The target is a bacterial ester cyclase.

Target sequence: MSVTQSYEERIRFANDELINKGKTAAVEEYFTETYVAYAEDKKYEGHAFAKRYIKQLHKAIGKIKIEKITFLSHDENKVTWQRKVSGVHQADMKGIPASGKKVVWHDMVVSRFEGEKIAEDWCNSELKGELLVKVPKG

Starting binder sequence: MRKLTEEEEYMLEIFKQRLKIIALVPGREEALEQVYEDMRDFVEETGSNSEAFKEAFLEEVEEVFERR

Structure prediction before any mutation:
């Protein structure tokens, strides 16, 4: 199994545990202690943030599941990939009342690995991602 | 050029941000092709003004992947 295939398996397993199953404790298995996510020119750090994001996502979006993951490019320690995600908008998202509607969206991500764990993600989400991922409230 | 709708403007911004992200990894031809396919799918599904949208998207491709 190549290093790239190993990264792809880690990404698939992380998405299954976190998105499909909502197992936030899995963050410690798949992400480094120093994990950073970049989205919309903002920086989000640590396992506590990652766990909070997953919890908020599952609160806002019911019956959430990964429809498809596509791997697009790589170098020695980074992978470009996209996921298609579906669910039902069931709770308020940053002041937007629950609509009850089915939602389907794509996230495109570049993940940088350190060993078998993801250390950095650069993320772009069609779901209004700022509504689901917050810097701690002031 | 015809005016883009709010939905077209939102998705154009999404695609522009994706171009910036995929530029982080060399050998990104397949990733760029995926963004093109997603853009074409969006235009086809929504009946969007494909010429104005395509022109705006291609300008961003040049800006992100500048020859300098």
């Amino acid at each position: 199994m190549s290093v790239t295939q190993s990264y792809e398996e880690r990404i698939r397993f992380a998405n299954d545990e976190l998105i499909n199953k909502g197992k936030t404790a899995a963050v410690e298995e798949y992400f480094t202690e120093t994990y950073v996510a970049y989205a919309e020119d903002k920086k989000y750090e640590g396992h506590a943030f990652a766990k909070r994001y997953i919890k908020q996502l599952h609160k806002a979006i019911g019956k959430i599941k990964i429809e498809k993951i596509t791997f697009l490019s790589h170098d020695e320690n980074k992978v470009t990939w996209q996921r298609k995600v579906s669910g039902v908008h069931q709770a308020d998202m940053k002041g937007i009342p629950a609509s009850g509607k089915k939602v389907v969206w794509h996230d495109m991500v570049v993940s940088r690995f350190e060993g078998e764990k993801i250390a950095e993600d650069w993320c772009n989400s069609e779901l209004k991602g700022e509504l689901l991922v917050k810097v701690p409230k002031g | 050029m015809r005016k883009l709708t709010e939905e077209e403007e939102y998705m154009l911004e999404i695609f522009k941000q994706r171009l910036k992200i995929i530029a982080l990894v060399p050998g990104r031809e397949e990733a760029l092709e995926q963004v093109y396919e997603d853009m074409r799918d969006f235009v086809e599904e929504t009946g969007s003004n494909s010429e104005a949208f395509k022109e705006a998207f291609l300008e961003e491709v040049e800006e992100v992947f500048e020859r300098r």

All structures and changes in binding described here are computed from modelled interfaces, not measured.

The first candidate carries L24->K in helix 1 of the binder, and it ranks far worse than the starting design. The leucine lies against V110 and W122, two hydrophobic residues on the target's strands. With lysine, the binder can no longer be placed with confidence. A likely reason is that this nonpolar patch cannot compensate a charged group for the water it would have to shed.

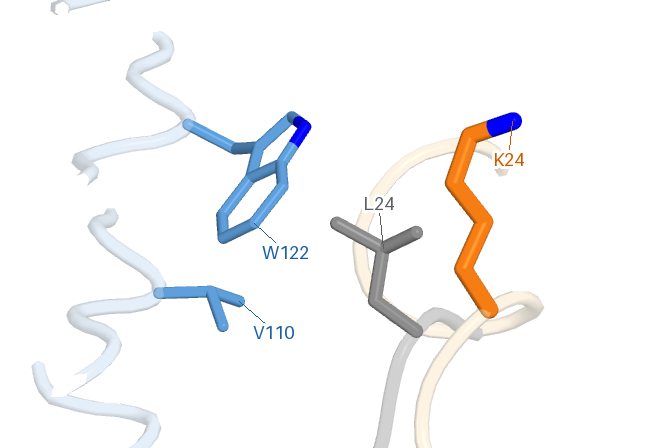
The binder's L24->K swap beside target V110 and W122, with the old side chain in gray, the new one in orange and the target's residues in blue. Here and below, any dashes link polar atoms that lie close in one sampled model; the text follows the consensus of the predictions, so the two can differ.

With Q34->R in helix 2, predicted binding is essentially unchanged. Glutamine touches target L72, Q82 and M108, whereas arginine keeps only L72. Elsewhere, binder Q17 gains a contact with target N124, and binder I21 with target V109, which may offset the loss. The starting sequence remains the working design.

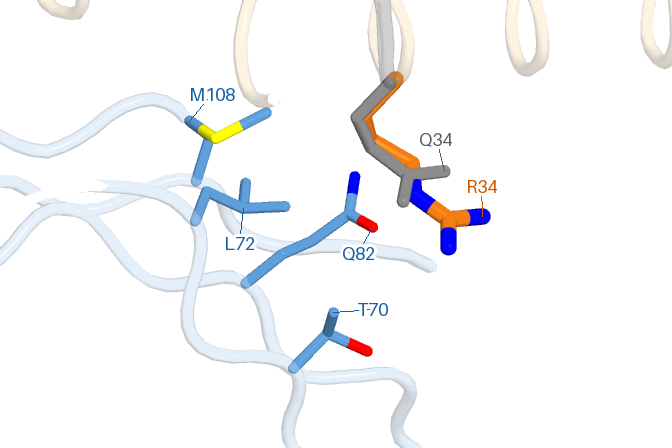
Q34->R with target T70, L72, Q82 and M108.

The swap A31->L, also in helix 2, is predicted to impair binding severely. The alanine's methyl group rests on target L72, but the leucine meets target D75 instead, and the binder sits in a different pose. The original arrangement probably has no room for a larger side chain here.

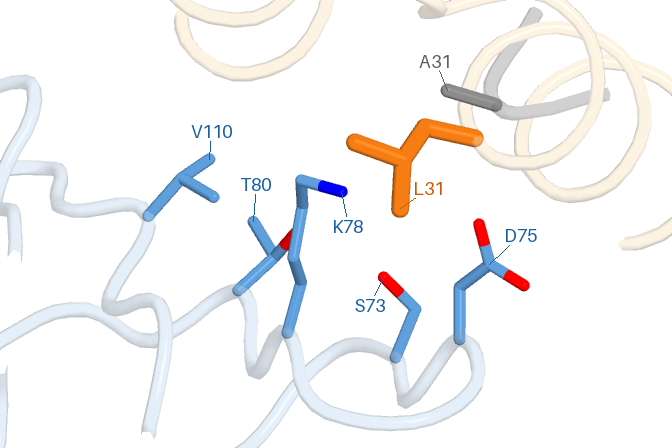
A31->L with target S73, D75, K78, T80 and V110, the old binder laid onto the new pose.

Back in helix 1, M11->Q comes out far behind in the prediction. Methionine lies along target E126, while glutamine hardly reaches it. Even a glutamate has nonpolar carbons for a neighbor to lean on, and a polar amide may use that surface less well than methionine does.

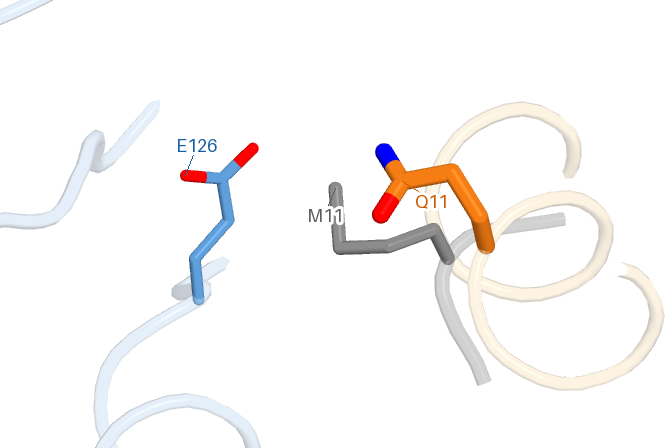
M11->Q beside target E126.

Predicted binding is greatly reduced by I22->W in helix 1. The isoleucine only grazes target T80 and M108, and with tryptophan the model finds no reliable placement for the binder. Light contact need not mean spare room: the rigid indole ring is probably too large for the gap above the target's strands.

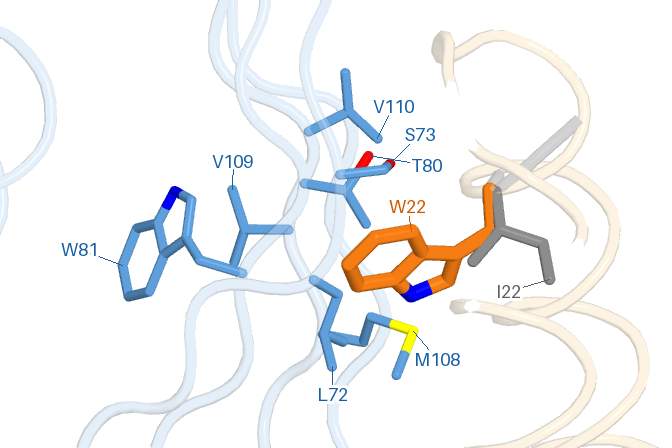
I22->W laid onto the earlier design's pose, with target residues including L72, T80, M108 and V110.

The candidate with R18->L in helix 1 ranks far worse. Arginine contacts target M108, N124 and E126, forms hydrogen bonds to N124 and the backbone of target H106, and makes a salt bridge with E126. The leucine variant yields no dependable complex. Its side chain can supply none of these polar interactions, which suggests that hydrophobic contact alone is insufficient here.

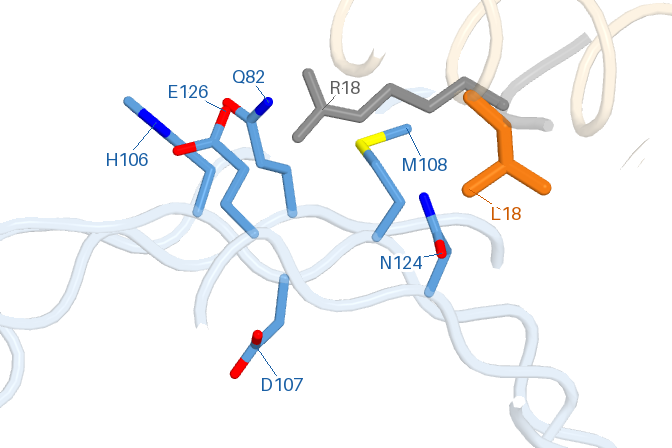
R18->L among target Q82, H106, D107, M108, N124 and E126.

M11->L leaves predicted binding about where it was. Leucine touches target G129 in place of E126. Binder D38 gains a contact with target H106, and binder E45 forms a salt bridge with target K134 while also approaching the like charge of target E130. Set beside the glutamine result, this suggests that position 11 tolerates a new shape if it stays nonpolar. The working design keeps methionine.

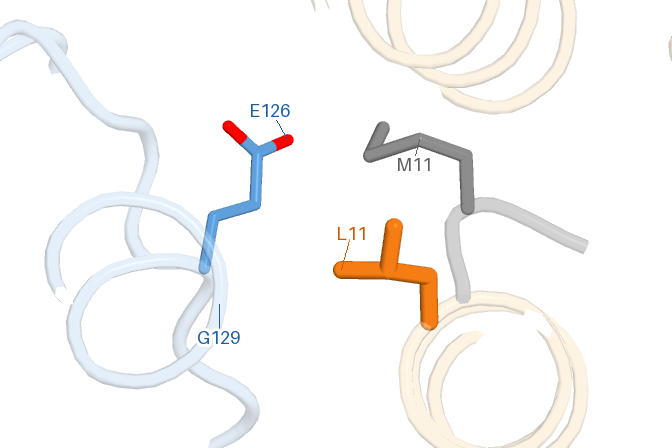
M11->L with target E126 and G129.

I21->V, in helix 1, is predicted to impair binding sharply. Isoleucine sits against target W122 and C123, and with valine the binder's position becomes uncertain. The two side chains differ by a single carbon, so the fit seems to depend on isoleucine's full reach as well as its hydrophobicity.

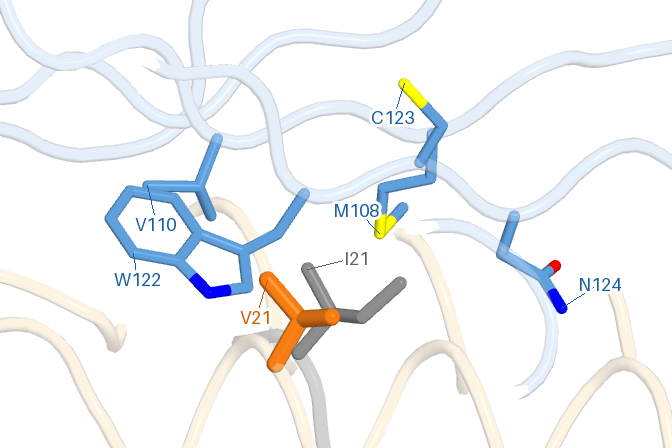
I21->V laid onto the earlier design's pose, with target M108, V110, W122, C123 and N124.

At the same position, I21->Q ranks far worse than the working design. The contacts with target W122 and C123 again give way to an unreliable complex. Glutamine has the length that valine lacks, but its different shape and polar tip probably suit this largely nonpolar site poorly.

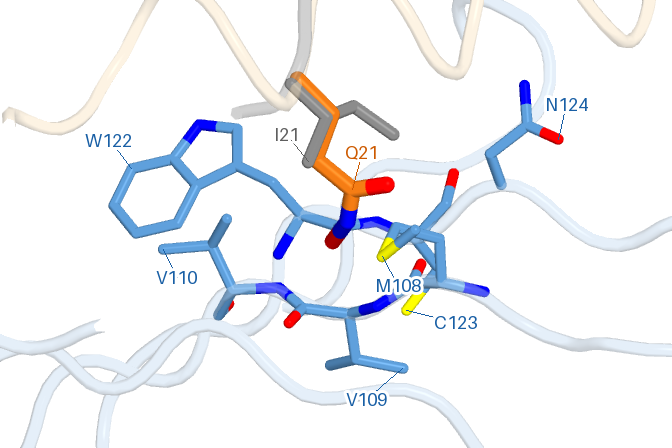
I21->Q among target M108, V109, V110, W122, C123 and N124.

In helix 2, E30->Y comes out far behind in the prediction. Glutamate and tyrosine both touch target L72, so the contacts do not explain the drop. One possibility is that a broad, rigid ring is harder to accommodate than a flexible chain.

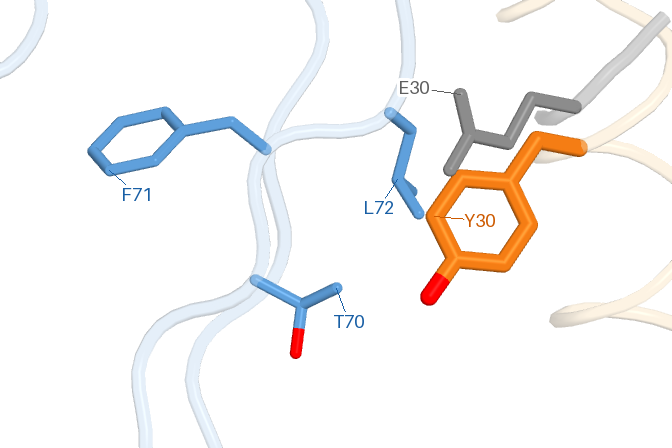
E30->Y beside target T70, F71 and L72.

The helix 1 swap I14->V ranks about level with the working design. Isoleucine only brushes target N124, S125 and E126, and the valine variant shows a backbone hydrogen bond to N124. Trimming a loosely engaged side chain apparently costs little, in contrast to the same change at binder position 21. The swap is not kept.

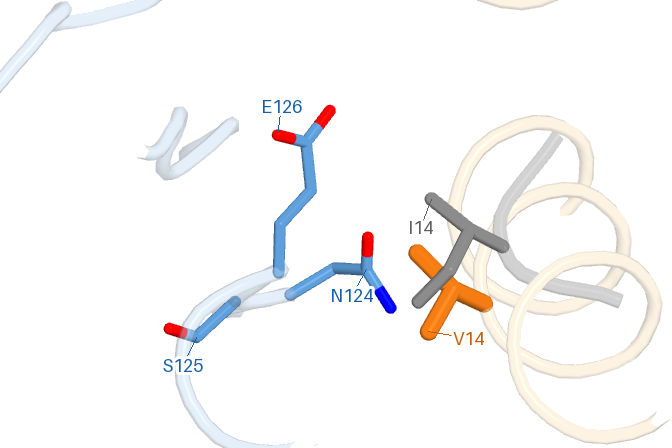
I14->V with target N124, S125 and E126.

Predicted binding is about the same with E30->M. Methionine rests on target L72 just as glutamate does. A flexible, unbranched chain seems acceptable here, but removing the negative charge brings no evident benefit on its own. The working design is still the starting sequence.

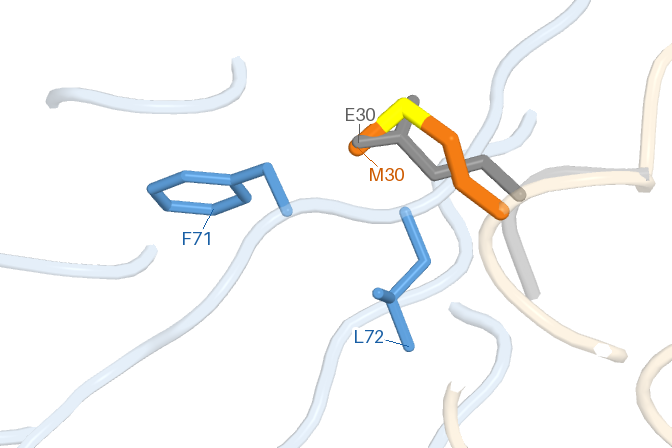
E30->M beside target F71 and L72.

E30->R is predicted to improve binding. Arginine also touches target L72 and gains no new partner, so the contacts leave the improvement unexplained. It is flexible, unlike tyrosine, and positively charged, unlike methionine or glutamate. It may therefore preserve the fit while making longer-range electrostatics more favorable. The working design now carries R30.

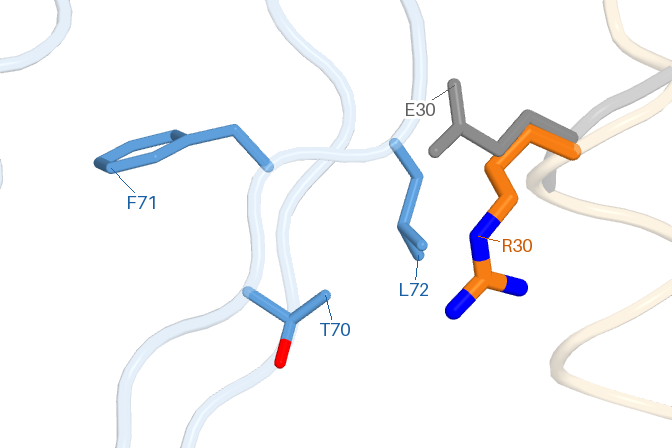
E30->R with target T70, F71 and L72.

On this background, R18->H comes out ahead in the prediction. Histidine retains the contacts with target M108, N124 and E126 and the hydrogen bond to N124. A hydrogen bond to E126 replaces the salt bridge, and the bond to the backbone of target H106 disappears. Elsewhere, binder E7 and Y10 gain contacts with target L132 and binder M11 with target G129, while binder V35 loses target M108.

Taken with the leucine result, this suggests that position 18 needs hydrogen bonding more than it needs a salt bridge. The shorter side chain may also let the start of helix 1 settle against the target's helix. H18 joins R30 in the working design.

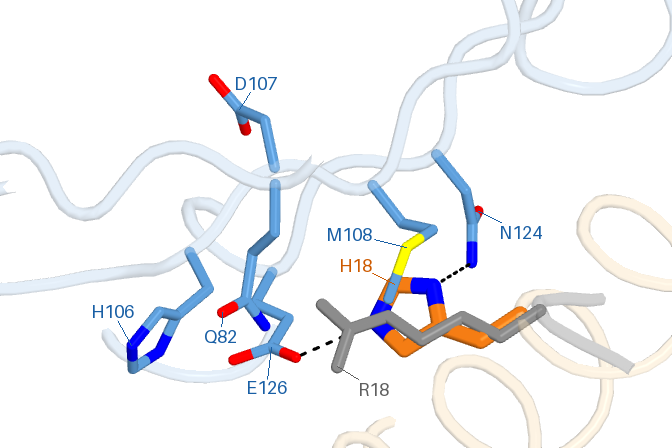
R18->H among target Q82, H106, D107, M108, N124 and E126.

The candidate with M11->R ranks worse than this working design. Methionine lies against target E126 and G129, whereas arginine forms salt bridges with target E126 and E130. Binder Q17 gains a contact with target N124, but binder E7 loses target L132 and V133, and binder Y10 loses L132 too. The new ion pairs seem not to repay the lost packing, in keeping with a preference for nonpolar residues at position 11.

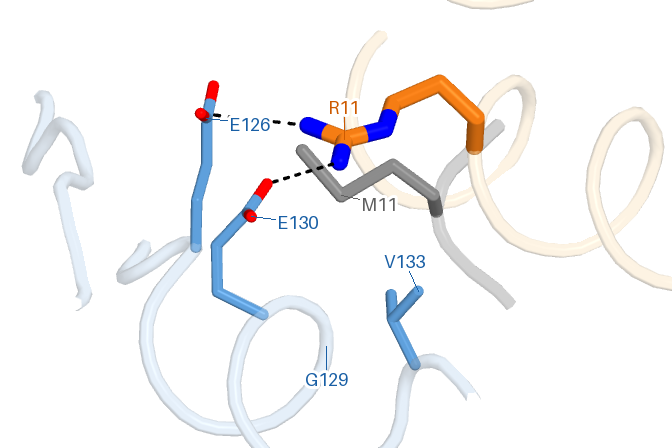
M11->R with target E126, G129, E130 and V133.

With I14->M, predicted binding is reduced. In the working design, I14 now makes a backbone hydrogen bond to target N124 and touches target E126, and methionine does both as well. The differences lie nearby: binder Q17 gains target N124, but binder E7, Y10 and M11 lose target L132, K128 and E126, respectively. Since the smaller valine is tolerated on the starting background, the longer, unbranched chain may be nudging this end of helix 1 out of place.

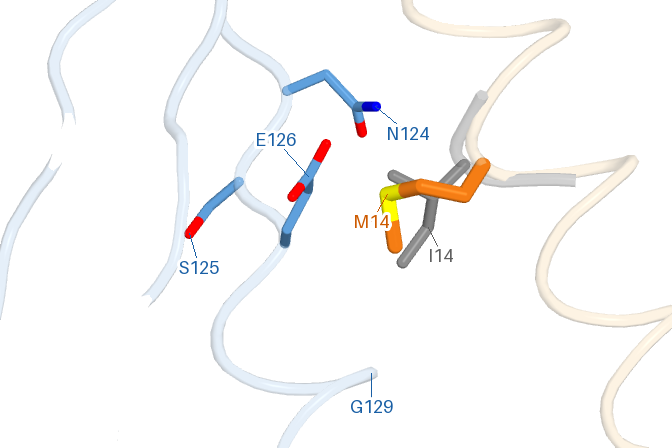
I14->M beside target N124, S125, E126 and G129.

I21->D falls far behind the working design in the prediction. Isoleucine here nestles against target M108 and W122, and aspartate leaves the binder without a trustworthy bound position. Being both short and charged, aspartate plausibly combines valine's lack of reach with a more severe form of glutamine's polar mismatch.

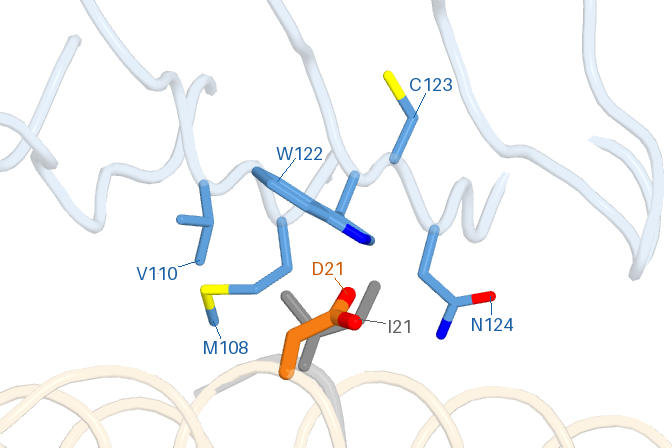
I21->D laid onto the earlier design's pose, with target M108, V110, W122, C123 and N124.

The best design overall carries E30->R and R18->H. It ranks far better than the starting binder, and its interface is predicted with confidence.

Final binder sequence: MRKLTEEEEYMLEIFKQHLKIIALVPGRERALEQVYEDMRDFVEETGSNSEAFKEAFLEEVEEVFERR

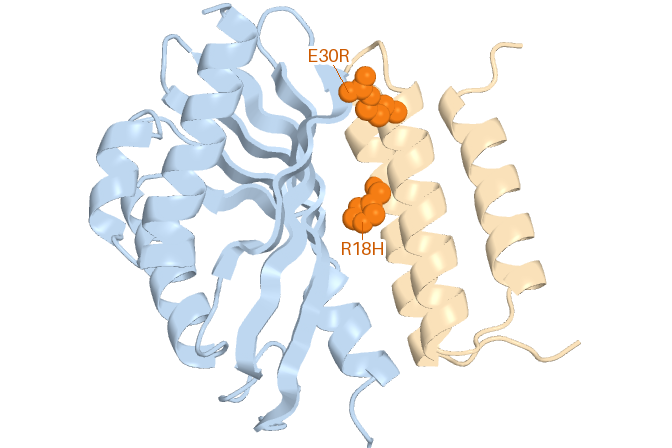
The whole final complex, with the target in pale blue, the binder in pale orange and the side chains changed by R18->H and E30->R as orange spheres.

Against this target, the predictions favor a closely fitted hydrophobic patch on the strands. Binder I21, I22 and L24 cover target T80, M108, V110 and W122, and the untested loop residues V25 and P26 extend the binder's footprint. Isoleucine is strongly preferred at position 21 over shorter or polar residues, while tryptophan at 22 and lysine at 24 are best avoided. Beside this patch, binder position 18 calls for a side chain that can hydrogen bond to target N124 and E126, with histidine ahead of arginine and leucine far behind.

Toward the start of helix 1, the predictions favor keeping binder E7, Y10 and M11 against the target helix that includes E126, G129 and L132. Methionine or leucine suits position 11 and isoleucine or valine suits position 14, although leucine and valine are tested only on the starting background. Glutamine or arginine at 11 and methionine at 14 are disfavored.

In helix 2, binder positions 30, 31 and 34 gather around target L72. The modelled preference is for arginine at 30, where tyrosine fares badly, and for small alanine over leucine at 31, while 34 accepts either glutamine or arginine. Farther along, binder F42, E45 and T46 meet the target at V133 and K134, though no swap tests their importance. Overall, the predictions favor preserving snug nonpolar packing and the hydrogen bonds at position 18, and they penalize added bulk or new salt bridges that come at the expense of that fit.